The binder covered a patch on the eukaryotic molybdopterin synthase catalytic subunit where an exposed strand runs past short helices and loops, mixing aromatic side chains with lysines and glutamates. The starting design, a 68-residue minibinder, laid its third strand along that target strand, with its second helix alongside. All structures and outcomes here were computed, and none was tested by experiment.

Target sequence: MSAADENIFVEIKDVALDINQYMDVVADPGAGAIATFSGVTRNTFQGKAVIKLEYEAYVPMALKKLQELAHELALRWTVCKIAIAHRTGTVCVGEPSVIIAVSSAHRRECLEAVHWAIDELKATVPIWKKEFFEDGSTWKENEESRRLLQAPGGGRAPAGDASPAAGHLPA

Starting binder: MTPVEKLVKLLEDNGYTYDIEFYEDEDDEEWRLIFRKNGELIDRFILNSEERIDKFIIFFKREYLGEQ

This is the structural model for those sequences.
């Protein structure tokens, strides 16, 4: 990182994230406020017990995008320091997969910046997740009788219905 | 083509069968994908935006198709 980046810390790692690390990184004598966001794994999807997520990243591109996001944040808001960390691999229920911390002189800047940062991260950074359920199943279990094999080429659902047609699981 | 349509075509052109469904709540839009080859589950992913799907296609080509 160049000297111009000493106020920006980004990382991707395959071990647990510790919020205290990022609080320490963004601490600054001129900062009267720190805002954070932690994305944590919830325990259910549609009534099924989720036991874990796995995150995969194209790490070189994801790091580059995280750095670009932090630089854009610093252009939009007057802040002191920025930390963004994302975990890869297995993330269990209740564990954070992403932590964002931003410090600023006054609270408005860091609160607004963190809100923007998580939305932008989720939209643009190439990190993808997989969900695993307690019973070993996938999200696709039922007769889903959508007659998906009847839809041409597994095409998109019609406008106003976002459920895409897809091939049925092979026998 | 939309990013989802591109992904589906890529899967079909390379011999995968798949299920992909869209879910939406107040905060998130999700395309939930599973794909198989010769009846065997290969993998599963949750894809959260058209931009991420476009980047996933690049990732898929590298990781599952051996492209550089």

Each step made changes to the baseline, the best binder up to that point.

## Step 1: R32I

Binder R32, on strand 2, lay against target F45 and W139 and formed a salt bridge with E131. With isoleucine there, predicted affinity fell sharply. No reliable pose emerged, perhaps because a short, uncharged side chain could not span this aromatic and acidic patch.

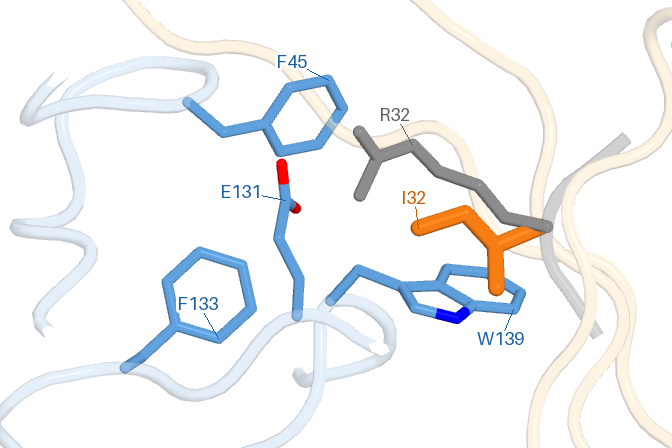
R32I overlaid on the earlier pose, with the old side chain gray, the new one orange, and target F45, E131 and W139 blue. The close-ups each come from a single predicted structure, whose polar contacts are dashed; the text goes by what most predictions agree on, which may be fewer bonds.

## Step 2: I20V and R44L

Binder I20, on strand 1, grazed target W139 and P164, while R44, on strand 3, rested on target K130 and F132. The variant scored far below the baseline and could not be placed confidently. Losing arginine's reach was a plausible cause, though neither change was tested alone.

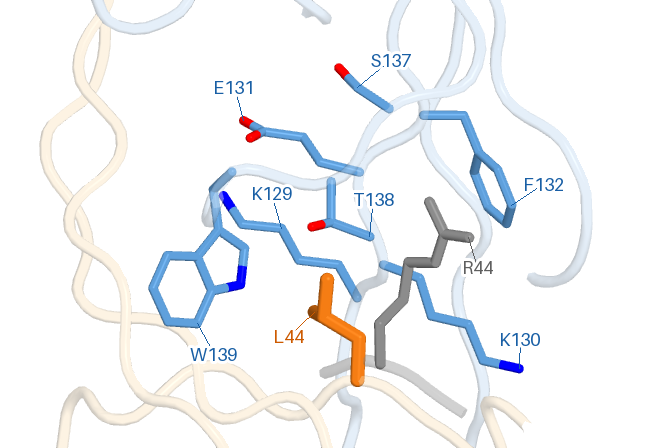
R44L overlaid on the earlier pose near target K130 and F132.

## Step 3: E12F and Y18R

Neither binder E12, on helix 1, nor Y18, on strand 1, touched the target consistently. By the model, the variant was far less likely to bind. Its pose was uncertain, and no direct contact explained the loss.

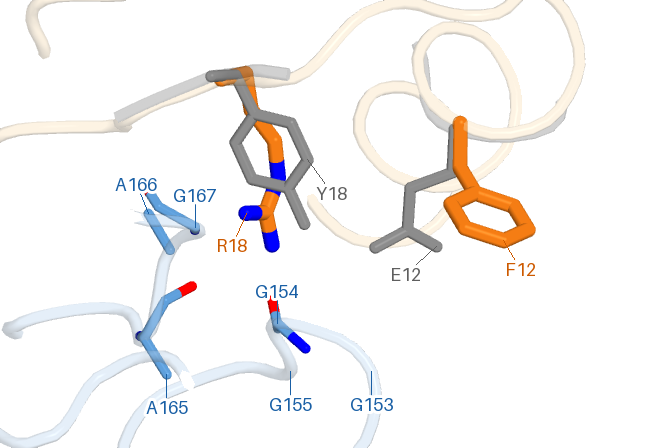
E12F and Y18R overlaid on the earlier pose, with target G153 to G155 and A165 to G167.

## Step 4: Y18Q and I20W

On binder strand 1, Y18 had no lasting target partner and I20 only brushed target W139 and P164. Predicted affinity dropped steeply, so the starting design remained the baseline. No dependable pose formed; the changes may have disturbed the binder's own fold.

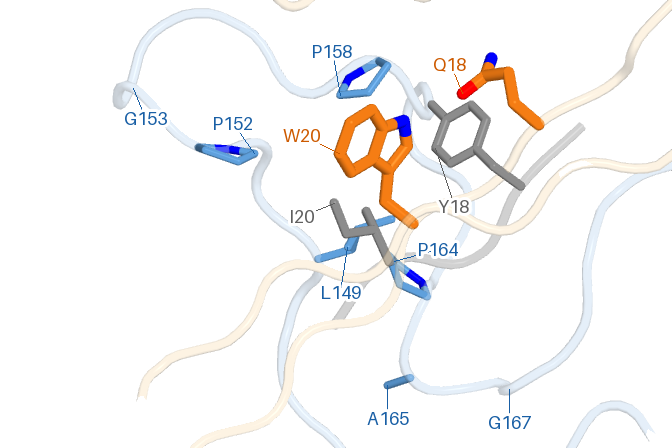
Y18Q and I20W with target L149, P158 and P164.

## Step 5: V8E and K55Y

Binder V8, on helix 1, lay outside the interface. K55, on helix 2, touched target M61 and P126 and hydrogen-bonded to the T124 backbone, but sat near the positive K65. The pair scored above the baseline and was kept.

The pose shifted, and binder Y55 settled against target M61, K65, P126 and W128, hydrogen-bonding to K65. Trading charge repulsion for ring packing probably helped, although V8E may have contributed.

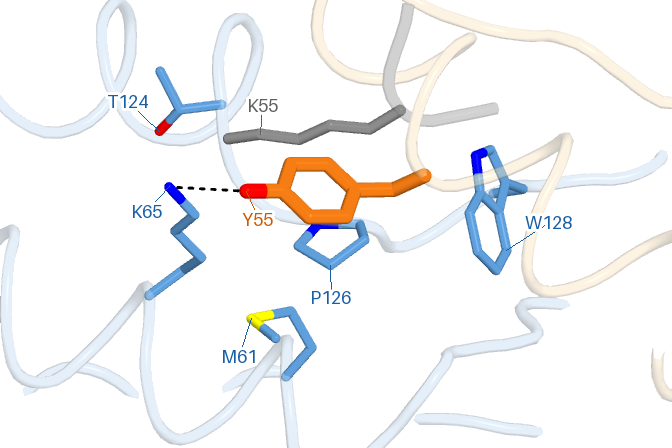
K55Y among target M61, K65, P126 and W128.

## Step 6: L33I and F45Y

Binder L33, on strand 2, hydrogen-bonded through its backbone to target W139. Binder F45, on strand 3, contacted target E56, W128 and K130. Predicted affinity held about level, and neither change was kept. Binder Y45 gained a hydrogen bond to target E56 while I33 lost the one to W139, so the effects may have cancelled.

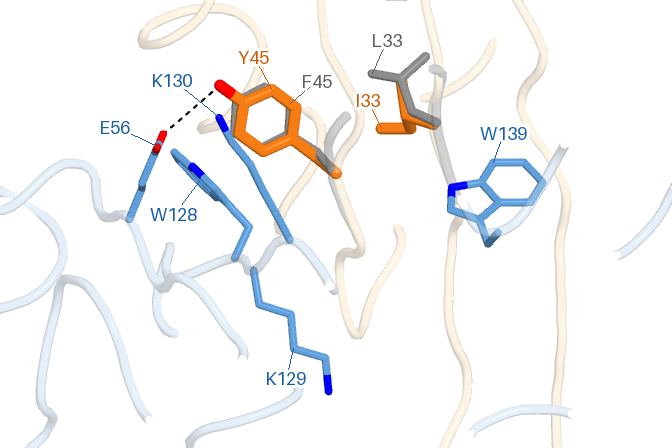
L33I and F45Y with target E56, W128, K130 and W139.

## Step 7: L33F and S49W

Binder L33 had its backbone bond to target W139, and loop residue S49 hydrogen-bonded to the backbone of target A123. This variant was predicted to bind far more weakly, with no trustworthy pose. Tryptophan may have overfilled serine's space, or phenylalanine may have strained the binder's sheet.

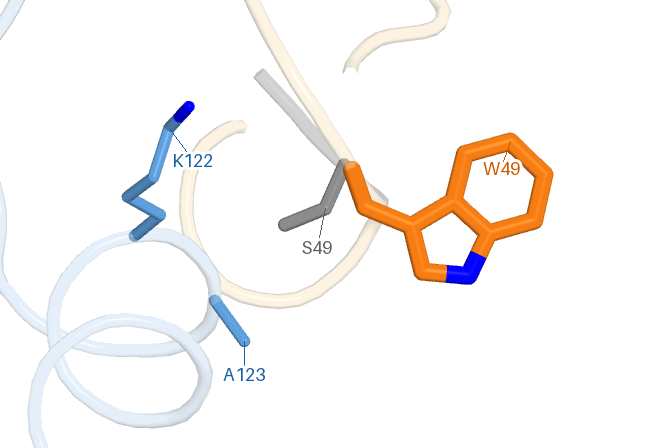
S49W beside target K122 and A123.

## Step 8: E24I and R62H

Binder E24, on strand 1, had no regular target contact; R62, on helix 2, leaned on target Y58. The variant scored about even with the baseline, which stayed. Binder I24 skimmed target P164 and H62 lost touch with target Y58, suggesting that the arginine's contact was dispensable.

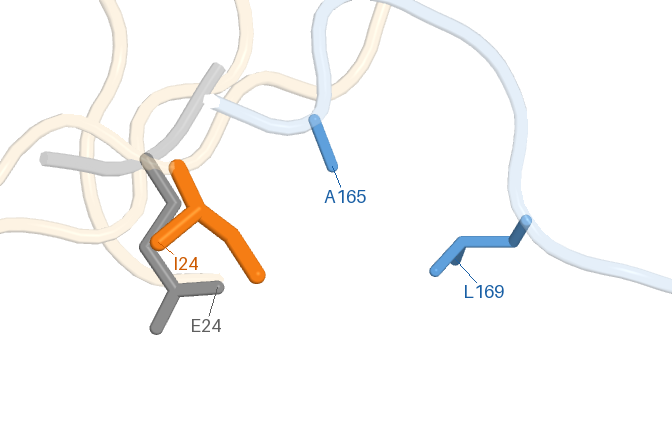
E24I with target A165 and L169.

## Step 9: E21L and S49V

Binder E21, on strand 1, touched target W139 and paired with K140, though near the like-charged E143. Binder S49 bonded to target A123. Predicted affinity fell. L21 left the interface, and V49 still touched A123 but had no hydroxyl to bond with. Either lost polar interaction could have mattered.

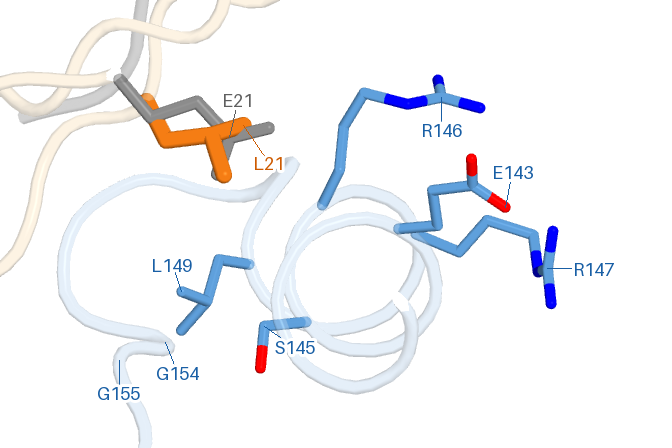
E21L with target E143, R146 and R147.

## Step 10: Y18F and F59W

Binder Y18 sat off the interface, while F59, on helix 2, touched target W128. By the model, the variant was more likely to bind, and it became the baseline. In a shifted pose, binder W59 reached target E56 and Y58 as well as W128. The broader ring was the likelier cause, but Y18F could not be excluded.

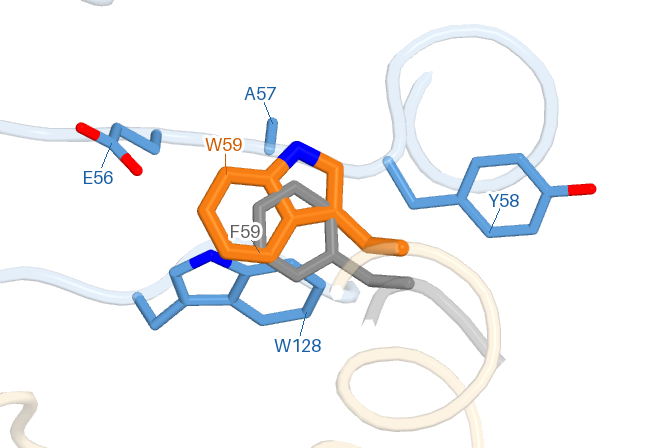
F59W with target E56, Y58 and W128.

## Step 11: R44K

Binder R44 now rested on target K130. Lysine left predicted affinity essentially unchanged and was not adopted here. It added contact with target F132 and a hydrogen bond to the E131 backbone, possibly offset by binder L33 losing its bond to target W139.

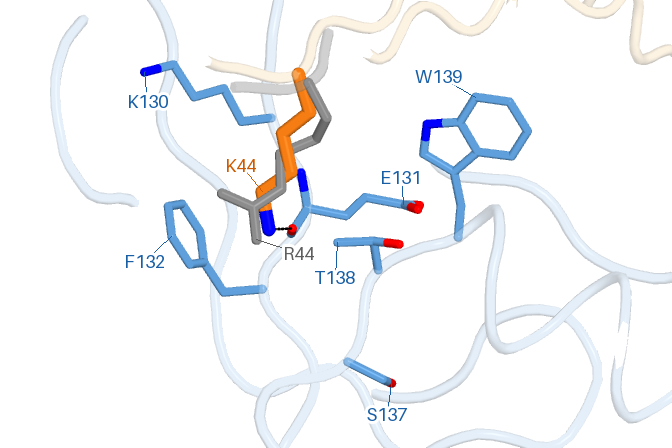
R44K beside target K130, E131 and F132.

## Step 12: L47F

Binder L47, on strand 3, lay against target W128. The phenylalanine variant was predicted to bind more tightly and was carried forward. F47 kept the same partner, so its flat ring probably fitted the tryptophan better. Binder D28 and N48 also gained contact with target K122, and binder E30 paired with target K129.

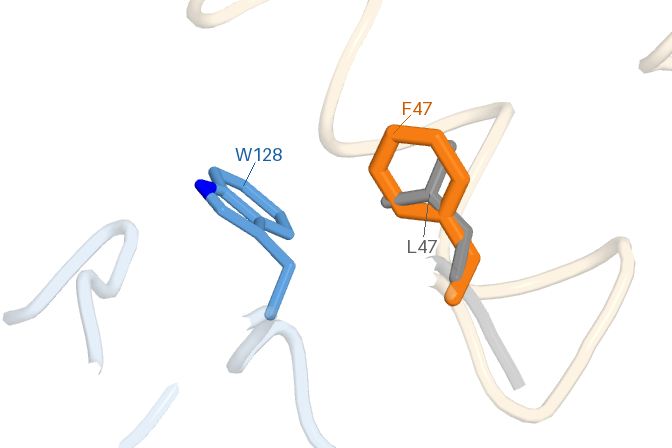
L47F against target W128.

## Step 13: W59M

Binder W59 spanned target E56, Y58 and W128. Methionine scored below the baseline. It retained Y58 and W128 but missed E56, suggesting that a slim, flexible chain covered this surface less well than a broad ring.

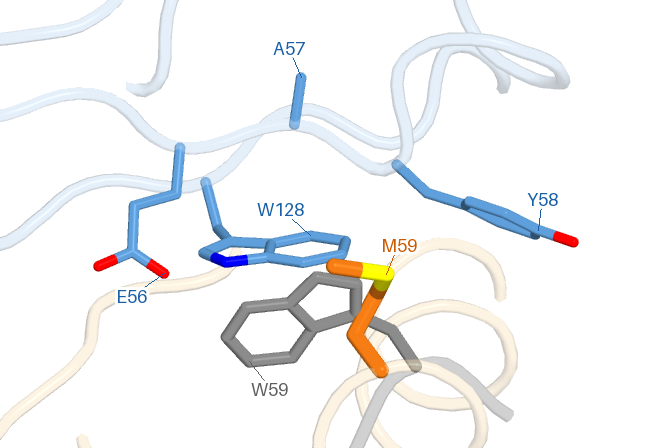
W59M with target E56, Y58 and W128.

## Step 14: R52F

Binder R52, on helix 2, hydrogen-bonded to the backbone of target L121, K122, V125 and I127. Predicted affinity fell with phenylalanine. The pose moved, and the ring lay along target A123 to P126 without those bonds. Backbone carbonyls at a helix end favor a positive hydrogen-bond donor, which likely explained the preference for arginine.

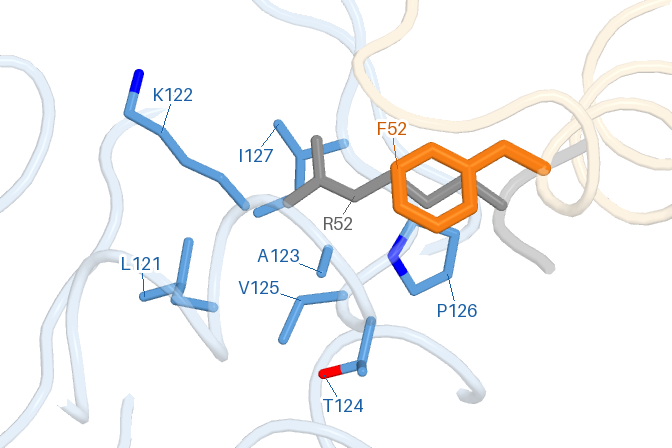
R52F beside target L121 to I127.

## Step 15: I34V and W59Y

Binder I34, on strand 2, contacted target T138, W139 and K140, and W59 covered target E56, Y58 and W128. The variant was about as likely to bind, by the model, and was not kept. V34 retained only W139. Y59 held Y58 and W128 and hydrogen-bonded to E56, apparently standing in for tryptophan.

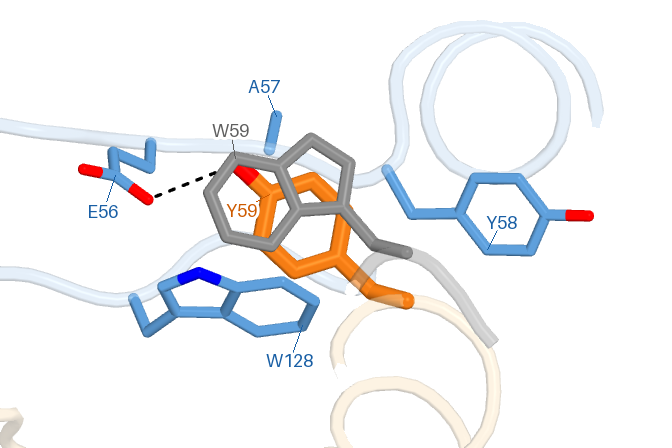
W59Y with target E56, Y58 and W128.

## Step 16: F47D and Y55F

Binder F47 touched target W128, while Y55 lay on target M61, K65 and P126 and bonded to K65. Predicted affinity plunged, and no credible pose remained. Burying a charge against tryptophan was probably costly, though the loss of tyrosine's hydroxyl was not tested separately.

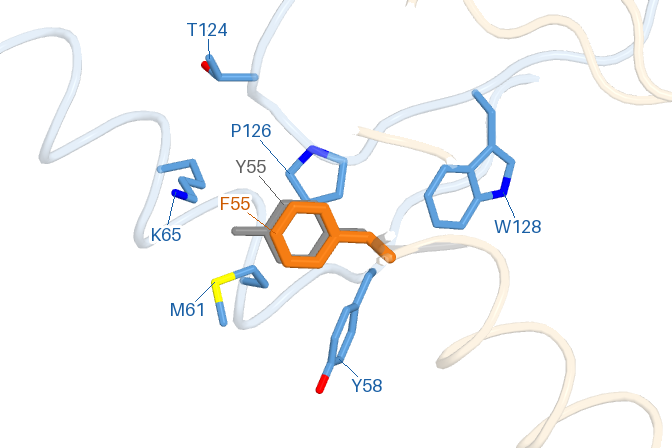
Y55F overlaid on the earlier pose near target M61, K65 and P126.

## Step 17: R32Y and W59F

Binder R32 rested on target W139, and W59 on target E56, Y58 and W128. The pair was predicted to bind more weakly. Y32 still met W139, while F59 no longer reached E56. The smaller ring at 59, the lost charge at 32 or both may have been responsible.

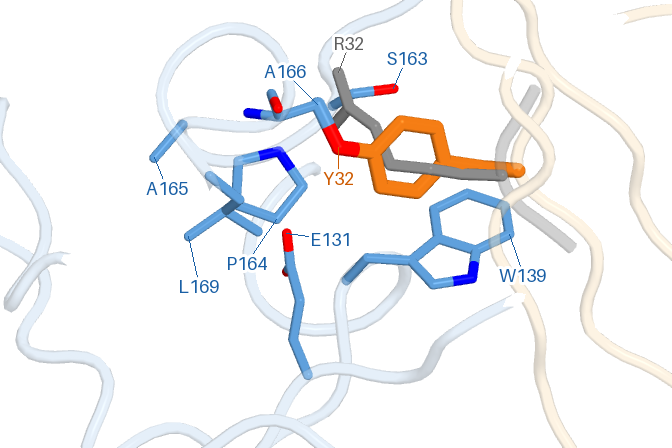
R32Y near target E131 and W139.

## Step 18: Y23F and D28Y

Binder Y23, on strand 1, hydrogen-bonded to target E143, and loop residue D28 formed a salt bridge with target K122. The variant scored far below the baseline. F23 touched target W139 and E143 without bonding, and Y28 only grazed target R42 and F45. Ring contacts seemingly could not replace the polar ones.

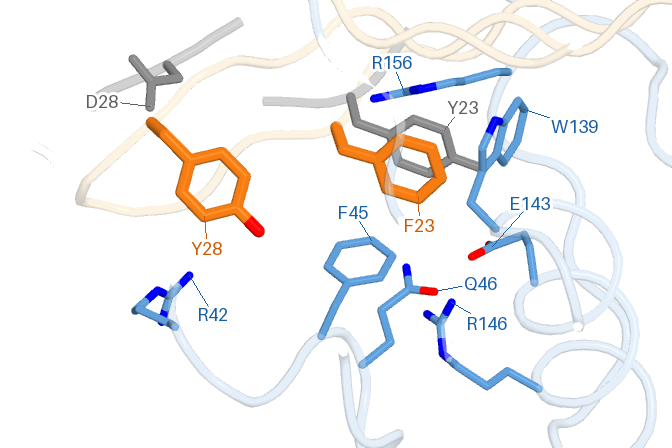
Y23F and D28Y with target R42, F45, W139 and E143.

## Step 19: R44K and E67L

Binder R44 lay on target K130 and F132; E67, in the terminal loop, had no stable target contact. Predicted affinity rose, and both changes were kept. K44 preserved those contacts and bonded to the backbone of target E131. Since R44K alone had been neutral in step 11, the gain may have depended on E67L or on the newer baseline containing F47.

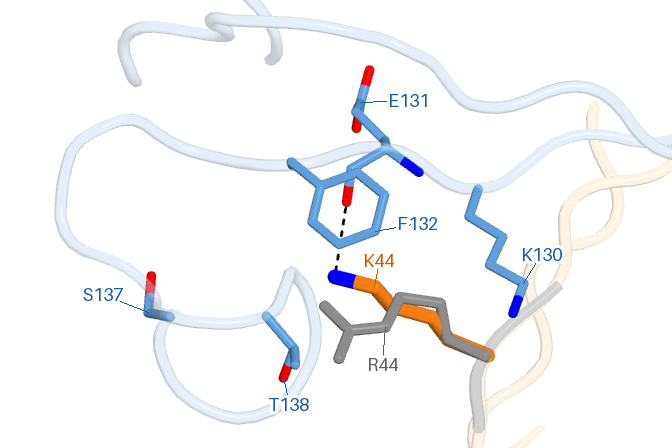
R44K with target K130, E131 and F132.

## The resulting design

The best design came from step 19 and carried V8E, Y18F, R44K, L47F, K55Y, F59W and E67L. It had a confidently modelled interface and was predicted to bind far more tightly than the start.

Final binder: MTPVEKLEKLLEDNGYTFDIEFYEDEDDEEWRLIFRKNGELIDKFIFNSEERIDYFIIWFKREYLGLQ

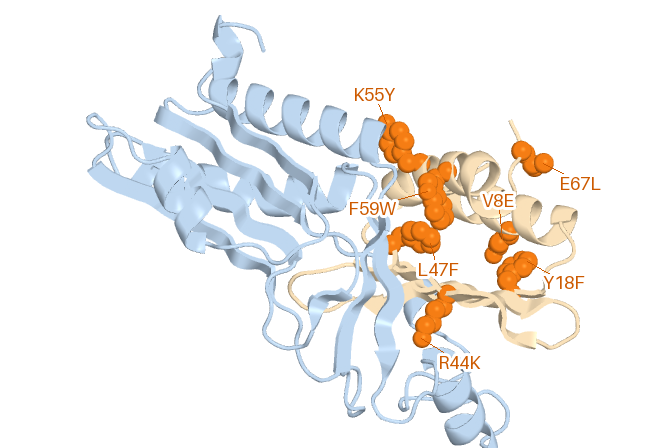
The final complex, with the target pale blue, the binder pale orange and the changed side chains as orange spheres.

## What this target wants

The predictions favored aromatic side chains around target W128, supplied by binder F45, F47, F56 and W59, beside a backbone pairing of binder I46 with target K129. Single changes supported phenylalanine over leucine at 47 and tryptophan over methionine at 59. Paired changes suggested that tyrosine could serve at 59, and that it suited position 55 better than a lysine facing target K65.

Around this core, the model favored polar partners: binder R52 for the target backbone from L121 to I127, R32 near target E131 and W139, and a long, positive side chain at 44. With less certainty, it preferred a small hydrogen-bond donor at binder 49 and acids at 21 and 28, facing target K140 and K122 respectively.

The predictions argued against a charge at binder 47 and against swapping these polar partners for hydrophobic residues. Even positions with little or no target contact, such as binder 12, 18 and 20, could not be assumed free to vary.